The target is a DUF952 domain-containing protein from Cytophagales.

Target sequence: MIYHIVVQSEWSLQANHDLYFPADFNSVGFIHCCTYSQLKGVLQRYFQDRSDLLLLSIDEHMLDAELKYEPGLNGELFPHLYGPINSKSIVKVELIR

Starting minibinder sequence: SSPEERKEFIRELTRIYRILSRLAETNPAARELLEDFLRNGSNKARIEAYKRALERIEAEMRQ

The predicted pose of the binder on its target:
């Protein structure tokens, strides 16, 4: 199980589609995901002052796009998704703030 | 419908999305095309139209 944090308004624009493309795809062309143990750190580092966040729980075995565990800034391995999130892989959507 | 065909389709959609997202930061035509892509881009029949539109925007930016 891997996780992706998304702003509620961004999710609402695409929630009825087969594929979700994050609006802020960075220049390297992958989606930042995290493991459960990494979730708190990601929220504290990147989402400190946000209150409209959804958590997507993703079954990595059902992903259409290629998933790679790669080092982040400090060498810790993070799941990087090289393509959109297909809706069949999303097992849960929950408000977390 | 094969796993390899779907992977290639996803890879091509991803390439289009990356280019559009980058151009949309400064180009209004690219921004409009990106919004259409997010609504409709998972449709295989539309992928060639997006590729052509993207090529035209890129060509216009070189002039």
């Amino acid at each position: 199980m891997i996780y992706h944090i998304v702003v509620q308004s961004e999710w609402s624009l695409q929630a009825n589609h087969d594929l979700y493309f994050p609006a802020d795809f960075n220049s390297v062309g992958f989606i930042h995901c995290c493991t459960y143990s990494q979730l708190k750190g990601v929220l504290q580092r990147y989402f400190q002052d946000r209150s409209d966040l959804l958590l997507l729980s993703i079954d990595e075995h059902m992903l259409d796009a290629e998933l790679k565990y790669e080092p982040g800034l400090n060498g810790e391995l993070f799941p990087h998704l090289y393509g959109p999130i297909n809706s069949k892989s999303i097992v849960k959507v929950e408000l977390i703030r | 419908s094969s796993p390899e065909e779907r992977k290639e389709f996803i890879r091509e959609l991803t390439r289009i999305y990356r280019i559009l997202s980058r151009l949309a930061e400064t180009n209004p035509a690219a921004r409009e095309l990106l919004e259409d892509f997010l609504r409709n881009g998972s449709n295989k029949a539309r992928i060639e139209a997006y590729k052509r539109a993207l090529e035209r925007i890129e060509a216009e930016m070189r002039q």

Every structure and effect on binding described here comes from computation, with none measured by experiment.

Problem: Is F9W/S42G predicted to improve binding to the target?

Solution: Yes. In binder helix 1, W9 just reaches target L19, whereas F9 has no steady contact. Loop residue 42 trades packing against target L19 for a light touch on target F21. Either replacement could explain the gain, and both are carried forward.

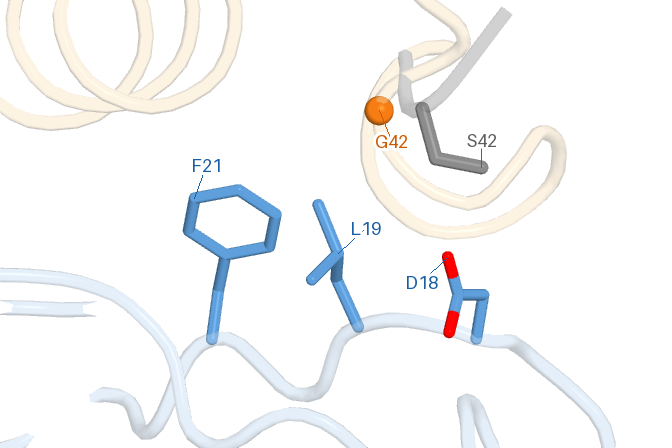
S42G beside target D18, L19 and F21, with the old side chain gray, the new residue orange and the target's residues blue. Each close-up shows one of several predicted models, with close polar atoms joined by dashes; the text follows the consensus of the predictions, so the two can differ.

Problem: How does K7N/R39S/G42I fare compared with the best design so far?

Solution: Far worse, and it is discarded. Beforehand, binder K7 grazes target D64, G42 grazes target F21, and the R39 backbone hydrogen-bonds to target H17. The mutant cannot be placed reliably. Isoleucine may crowd the loop, but its effect is not isolated.

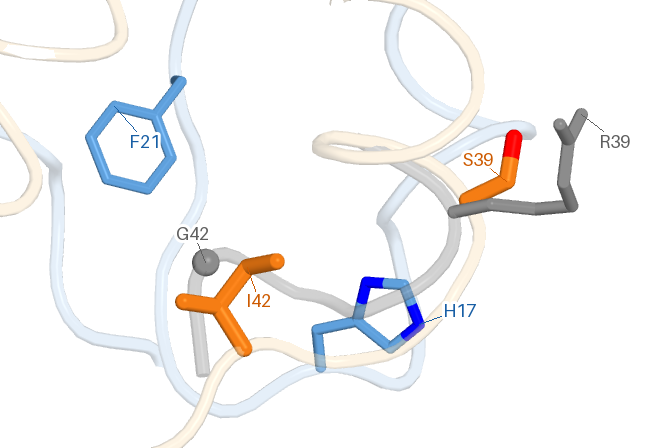
G42I and R39S, laid onto the earlier pose, with target H17 and F21.

Problem: Is D36S/I47L/I57V tolerated without loss of predicted affinity?

Solution: Yes, and predicted affinity even improves, so all three are kept. None of these positions in binder helices 2 and 3 steadily contacts the target before or after, and binder L38 loses a backbone hydrogen bond to target H17. The contacts do not explain the gain.

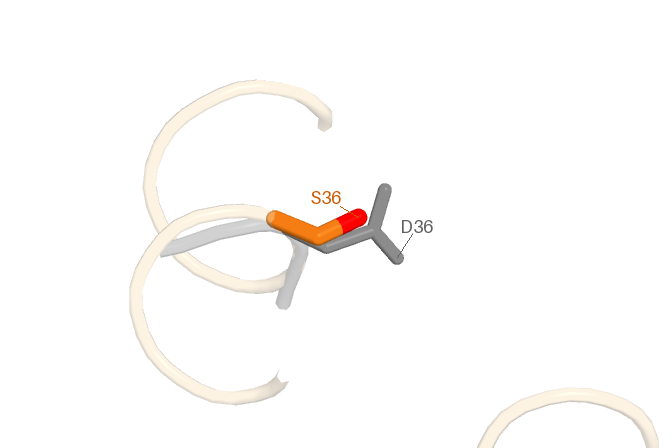
D36S, with no target residue close enough to draw.

Problem: Could R6E/L13F cost the binder some of its modelled grip?

Solution: Yes, the modelled grip loosens greatly, and the pair is rejected. In helix 1, R6 forms salt bridges with target D18 and D64, while L13 brushes target L19 and F21. The mutant has no dependable pose. Glutamate may repel the two aspartates, though the bulkier phenylalanine could also contribute.

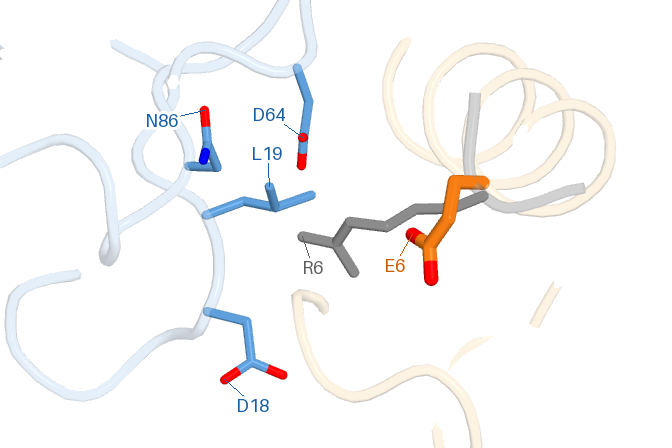
R6E with target D18, L19, D64 and N86.

Problem: Would T14V be expected to bind more weakly or more strongly than the best design so far?

Solution: Much more strongly, by prediction, and it is kept. In helix 1, T14 only skims target F21, G83 and P84, whereas V14 packs against target F25. Swapping a hydroxyl for a methyl plausibly suits that aromatic surface.

The pose also shifts. Binder I10 leaves target L19 and P84 and gains A65, binder L13 takes over from W9 against target L19, and binder R18 gains a hydrogen bond to the target N26 backbone.

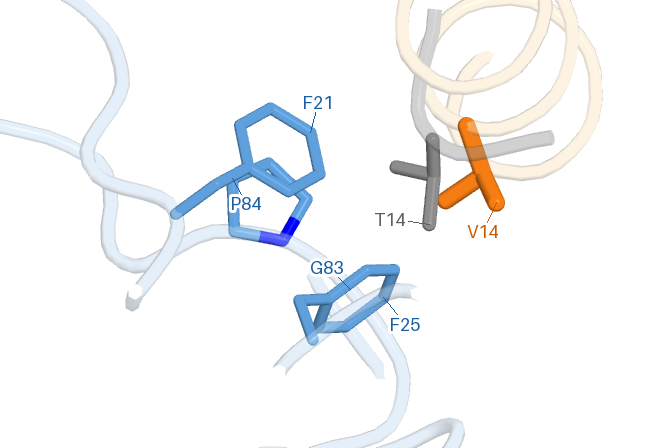
T14V with target F21, F25, G83 and P84.

Problem: Does R39E/N40Y improve computed binding?

Solution: No, it is roughly neutral and is not adopted. In helix 2, E39 loses arginine's hydrogen bond to target N16 but retains packing against target H17 and a backbone-to-backbone hydrogen bond with target D18. Binder residue 40 only grazes D18 either way. The arginine's charge appears dispensable.

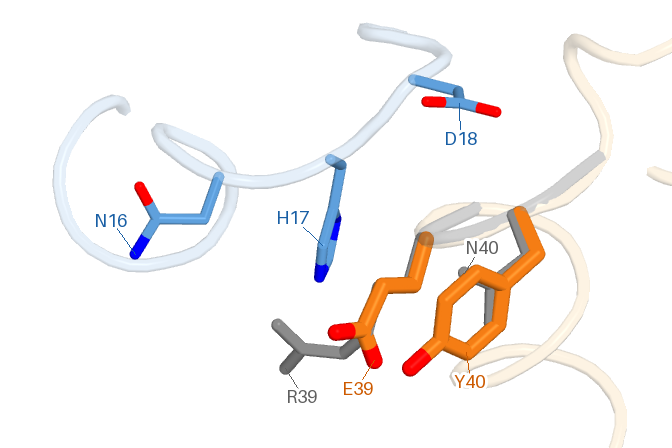
R39E and N40Y with target N16, H17 and D18.

Problem: How does L13T/Y17F compare with the best design so far?

Solution: It fares far worse and is dropped. In helix 1, L13 rests against target L19, and Y17 against target F21, F25 and N26. No trustworthy pose emerges for the mutant. Shortening the leucine, removing the tyrosine hydroxyl, or both may be responsible.

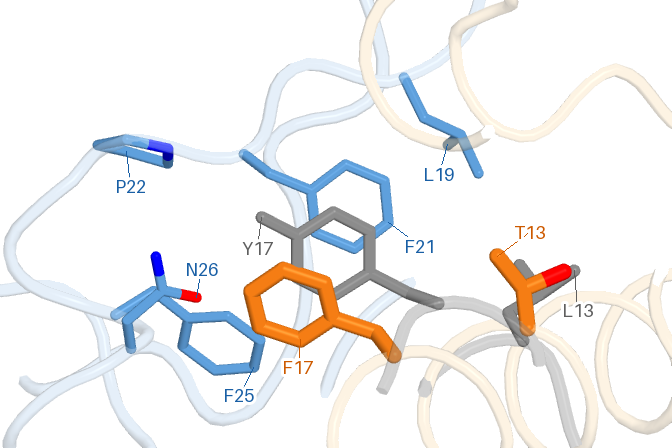
Y17F and L13T with target L19, F21, P22, F25 and N26.

Problem: Is R39S tolerated without loss of predicted affinity?

Solution: Yes, predicted affinity is about unchanged, though R39 stays. Serine gives up the contacts with target N16 and H17 but preserves the backbone hydrogen bond with target D18. This suggests that the main chain matters more than the side chain here.

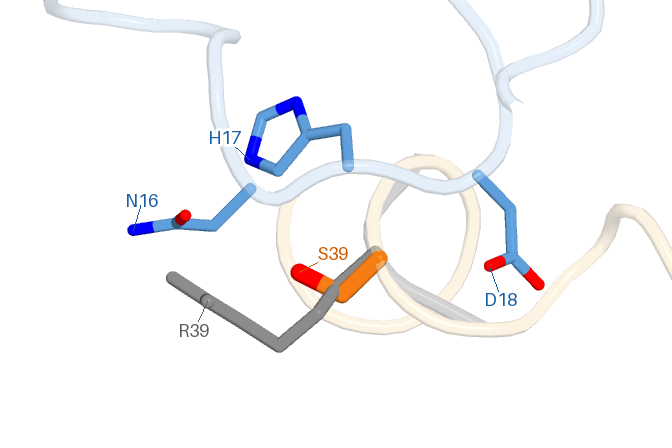
R39S with target N16, H17 and D18.

Problem: Could G41H weaken the binder's modelled hold on the target?

Solution: Yes, the modelled hold loosens sharply, so glycine stays. In the binder loop, G41 lightly touches target D18 and L19. Histidine packs against target H17, L19 and F21 and hydrogen-bonds to the L19 backbone, but the binder moves.

Binder R6 gains a salt bridge with target D18, and binder W9 and I10 gain packing on target L19 and P84, respectively. However, three contacts that came with T14V vanish: I10 with target A65, L13 with target L19, and R18 with the target N26 backbone. The added bulk seems to force a less favorable pose.

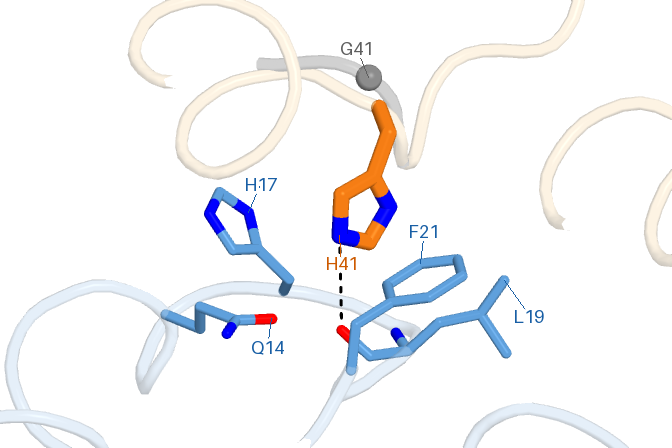
G41H, with the old binder laid onto the new pose, near target Q14, H17, L19 and F21.

Problem: Would Y17I/L38Y/R39L be predicted to bind more weakly or more strongly than the best design so far?

Solution: Far more weakly, the prediction says, and it is rejected. I17 loses tyrosine's packing against target F21 and F25 and scarcely reaches N26. In helix 2, Y38 still meets target F21 and adds a hydrogen bond to target N26, while L39 only brushes target H17. The pose shifts, and both positions lose their backbone pairing with the target's D18–L19 stretch. Lost aromatic packing and lost pairing are both plausible causes.

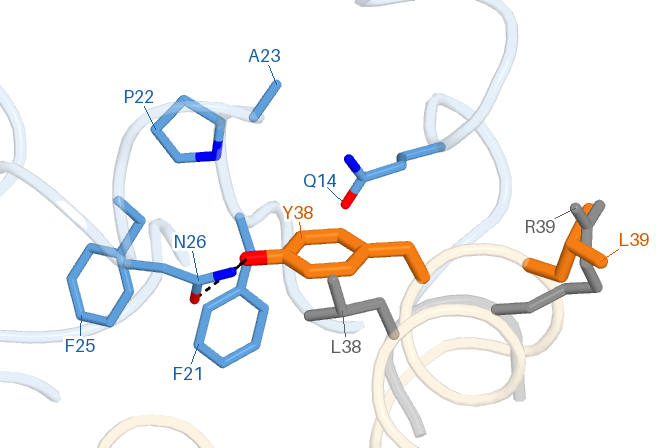
L38Y and R39L, with the old binder laid onto the new pose, near target F21, F25 and N26.

Problem: Does Y17K/R39P improve predicted binding?

Solution: No, predicted binding becomes much worse, and neither is kept. K17 contacts target F21 and hydrogen-bonds to target N26 but misses F25. P39 still lies against target H17, but proline has no amide hydrogen to donate, which may explain the lost backbone bond with target D18. Either replacement could drive the decline.

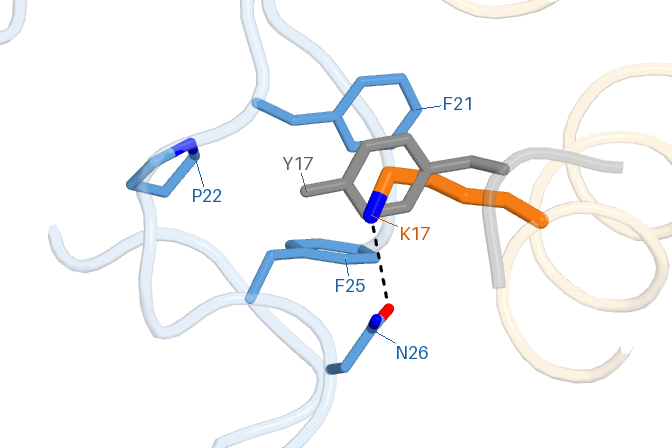
Y17K with target F21, P22, F25 and N26.

Problem: How does R6Y/I10V/F37Y fare relative to the best design so far?

Solution: Far worse, so it is set aside. Beforehand, R6 packs against target D64, I10 against target D64 and A65, and F37, in helix 2, against target L19. Changes in size or polarity could disturb any of these fits, but the mutant's placement is too uncertain to say which.

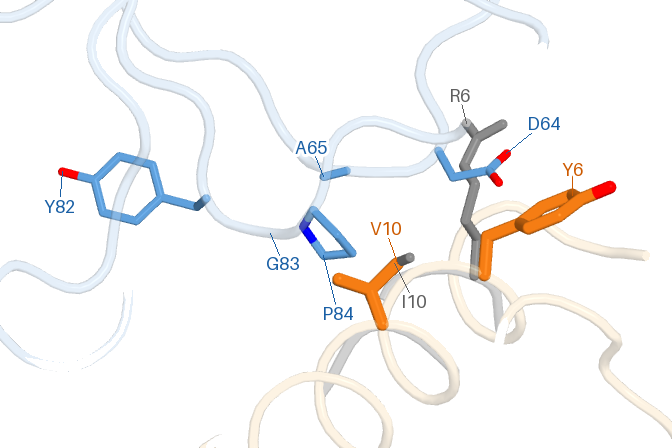
I10V and R6Y with target D64, A65, Y82, G83 and P84.

Problem: Can the binder take L13K/V14L/L38V without losing computed affinity?

Solution: No, computed affinity falls steeply, and the mutant is discarded. The original nonpolar residues cover target L19, F25, and H17 with F21, respectively, and no reliable pose remains after replacement. Added charge at 13, bulk at 14 or a shorter side chain at 38 could each spoil the fit.

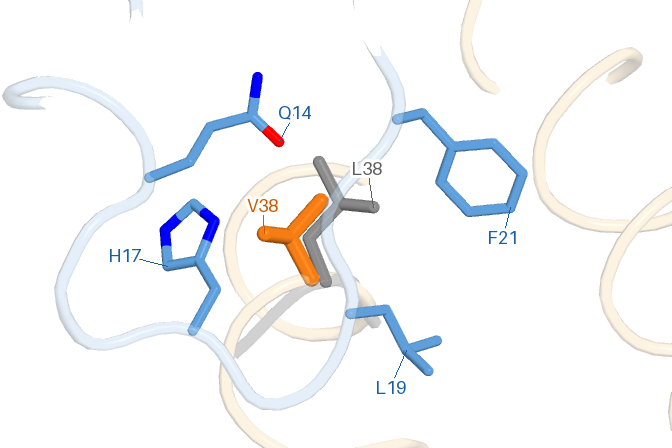
L38V, laid onto the earlier pose, with target Q14, H17, L19 and F21.

Problem: Could Y17M/R46M cost the binder some of its predicted grip?

Solution: Yes, the predicted grip loosens greatly, and the pair is dropped. M17 keeps target F21 and F25 but loses N26, and M46 in helix 3 loses arginine's faint contact with target D18. The pose shifts, undoing the same three contacts as G41H. Nonpolar packing alone may be insufficient at 17, although R46M could share the blame.

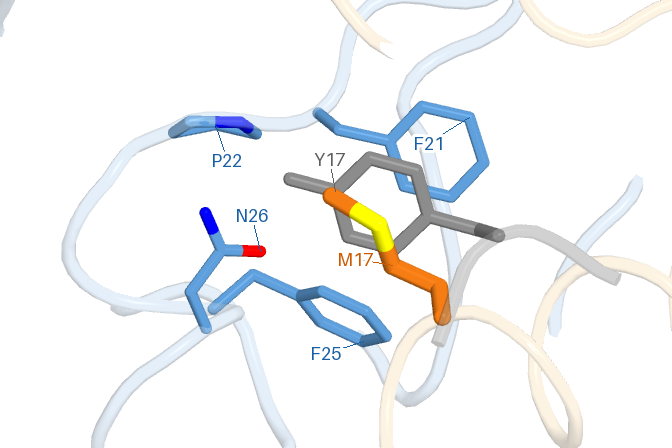
Y17M with target F21, P22, F25 and N26.

Problem: Is E35D expected to bind more weakly or more strongly than the best design so far?

Solution: Probably neither, as predicted binding is roughly equal, and E35 stays. The shorter aspartate in helix 2 loses glutamate's hydrogen bond to target H17, suggesting that this bond contributes little.

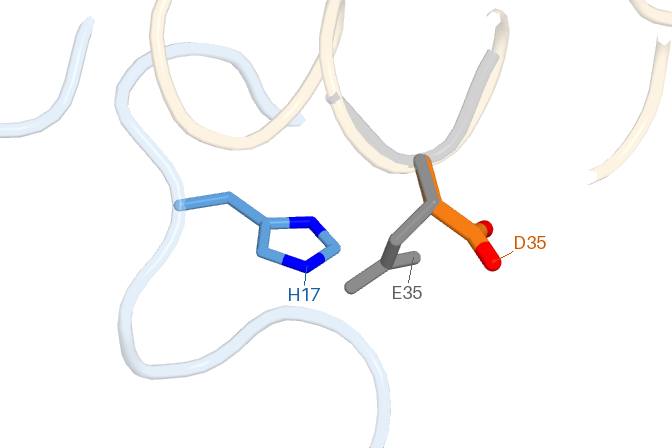
E35D with target H17.

Problem: Does S1M/L23M/E60A improve modelled binding?

Solution: No, it is about neutral and is not carried forward. These positions, at the binder's N-terminus and in helices 1 and 3, make no lasting target contact before or after, which fits the outcome.

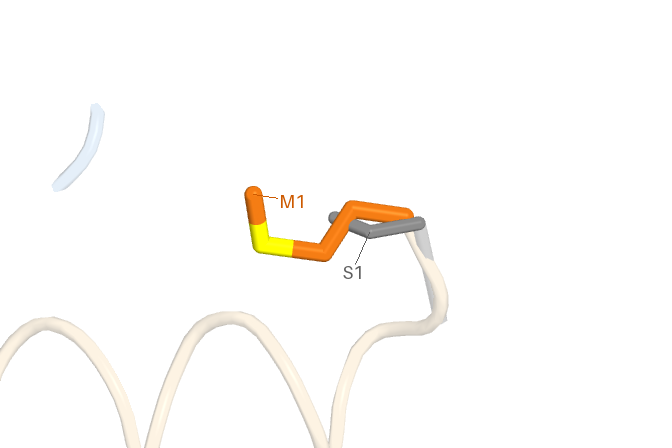
S1M, with no target residue near enough to show.

Problem: How does I10E/L13E/L38I compare with the best design so far?

Solution: It fares far worse and is rejected. Beforehand, I10 meets target D64 and A65, L13 meets target L19, and L38 packs against target H17 and F21. The mutant cannot be positioned with confidence. Negative charges beside an aspartate and a leucine are a plausible cause, though L38I may also matter.

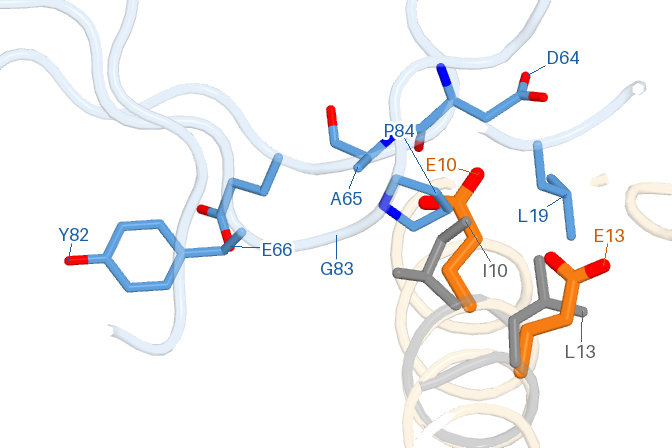
I10E and L13E, laid onto the earlier pose, with target L19, D64, A65 and E66.

The best design overall carries F9W/T14V/D36S/S42G/I47L/I57V. It has a confidently modelled interface and is predicted to bind far better than the start.

Final sequence: SSPEERKEWIRELVRIYRILSRLAETNPAARELLESFLRNGGNKARLEAYKRALERVEAEMRQ

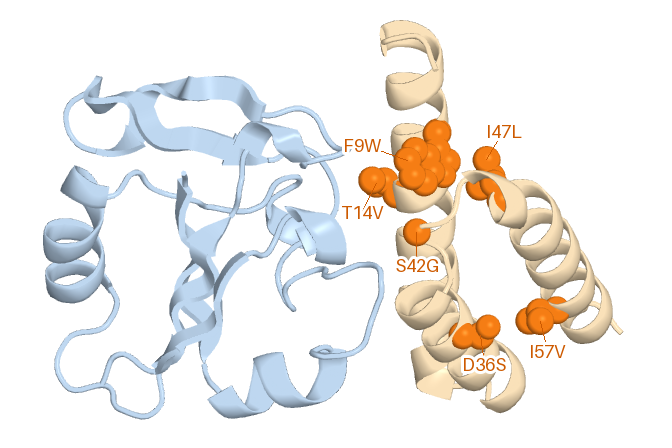
The final complex, with the target pale blue, the binder pale orange and side chains that differ from the start as orange spheres.

The predictions favor a largely nonpolar face on binder helix 1: I10 against target D64 and A65, L13 against target L19, V14 against target F25, and Y17 across target F21, F25 and N26. Valine at 14 is the only gain traced to a single replacement. Tyrosine appears preferred at 17, though it is never replaced alone. Around this face, binder R6 and W9 lie against target D64, and binder R18 and S21 hydrogen-bond to target N26.

In helix 2, the predictions favor nonpolar F37 against target L19 and L38 against target H17 and F21, with the backbone of 38 and 39 paired to the target's D18–L19 stretch. The side chains at 35, 39 and 40 allow some variation. The following loop does best with glycine at 41 and, less certainly, at 42.

They disfavor histidine's bulk at 41, despite its added contacts. Combined replacements also argue, more tentatively, against acidic residues at 6 or 10, charge at 13, reshaping L38 and proline at 39.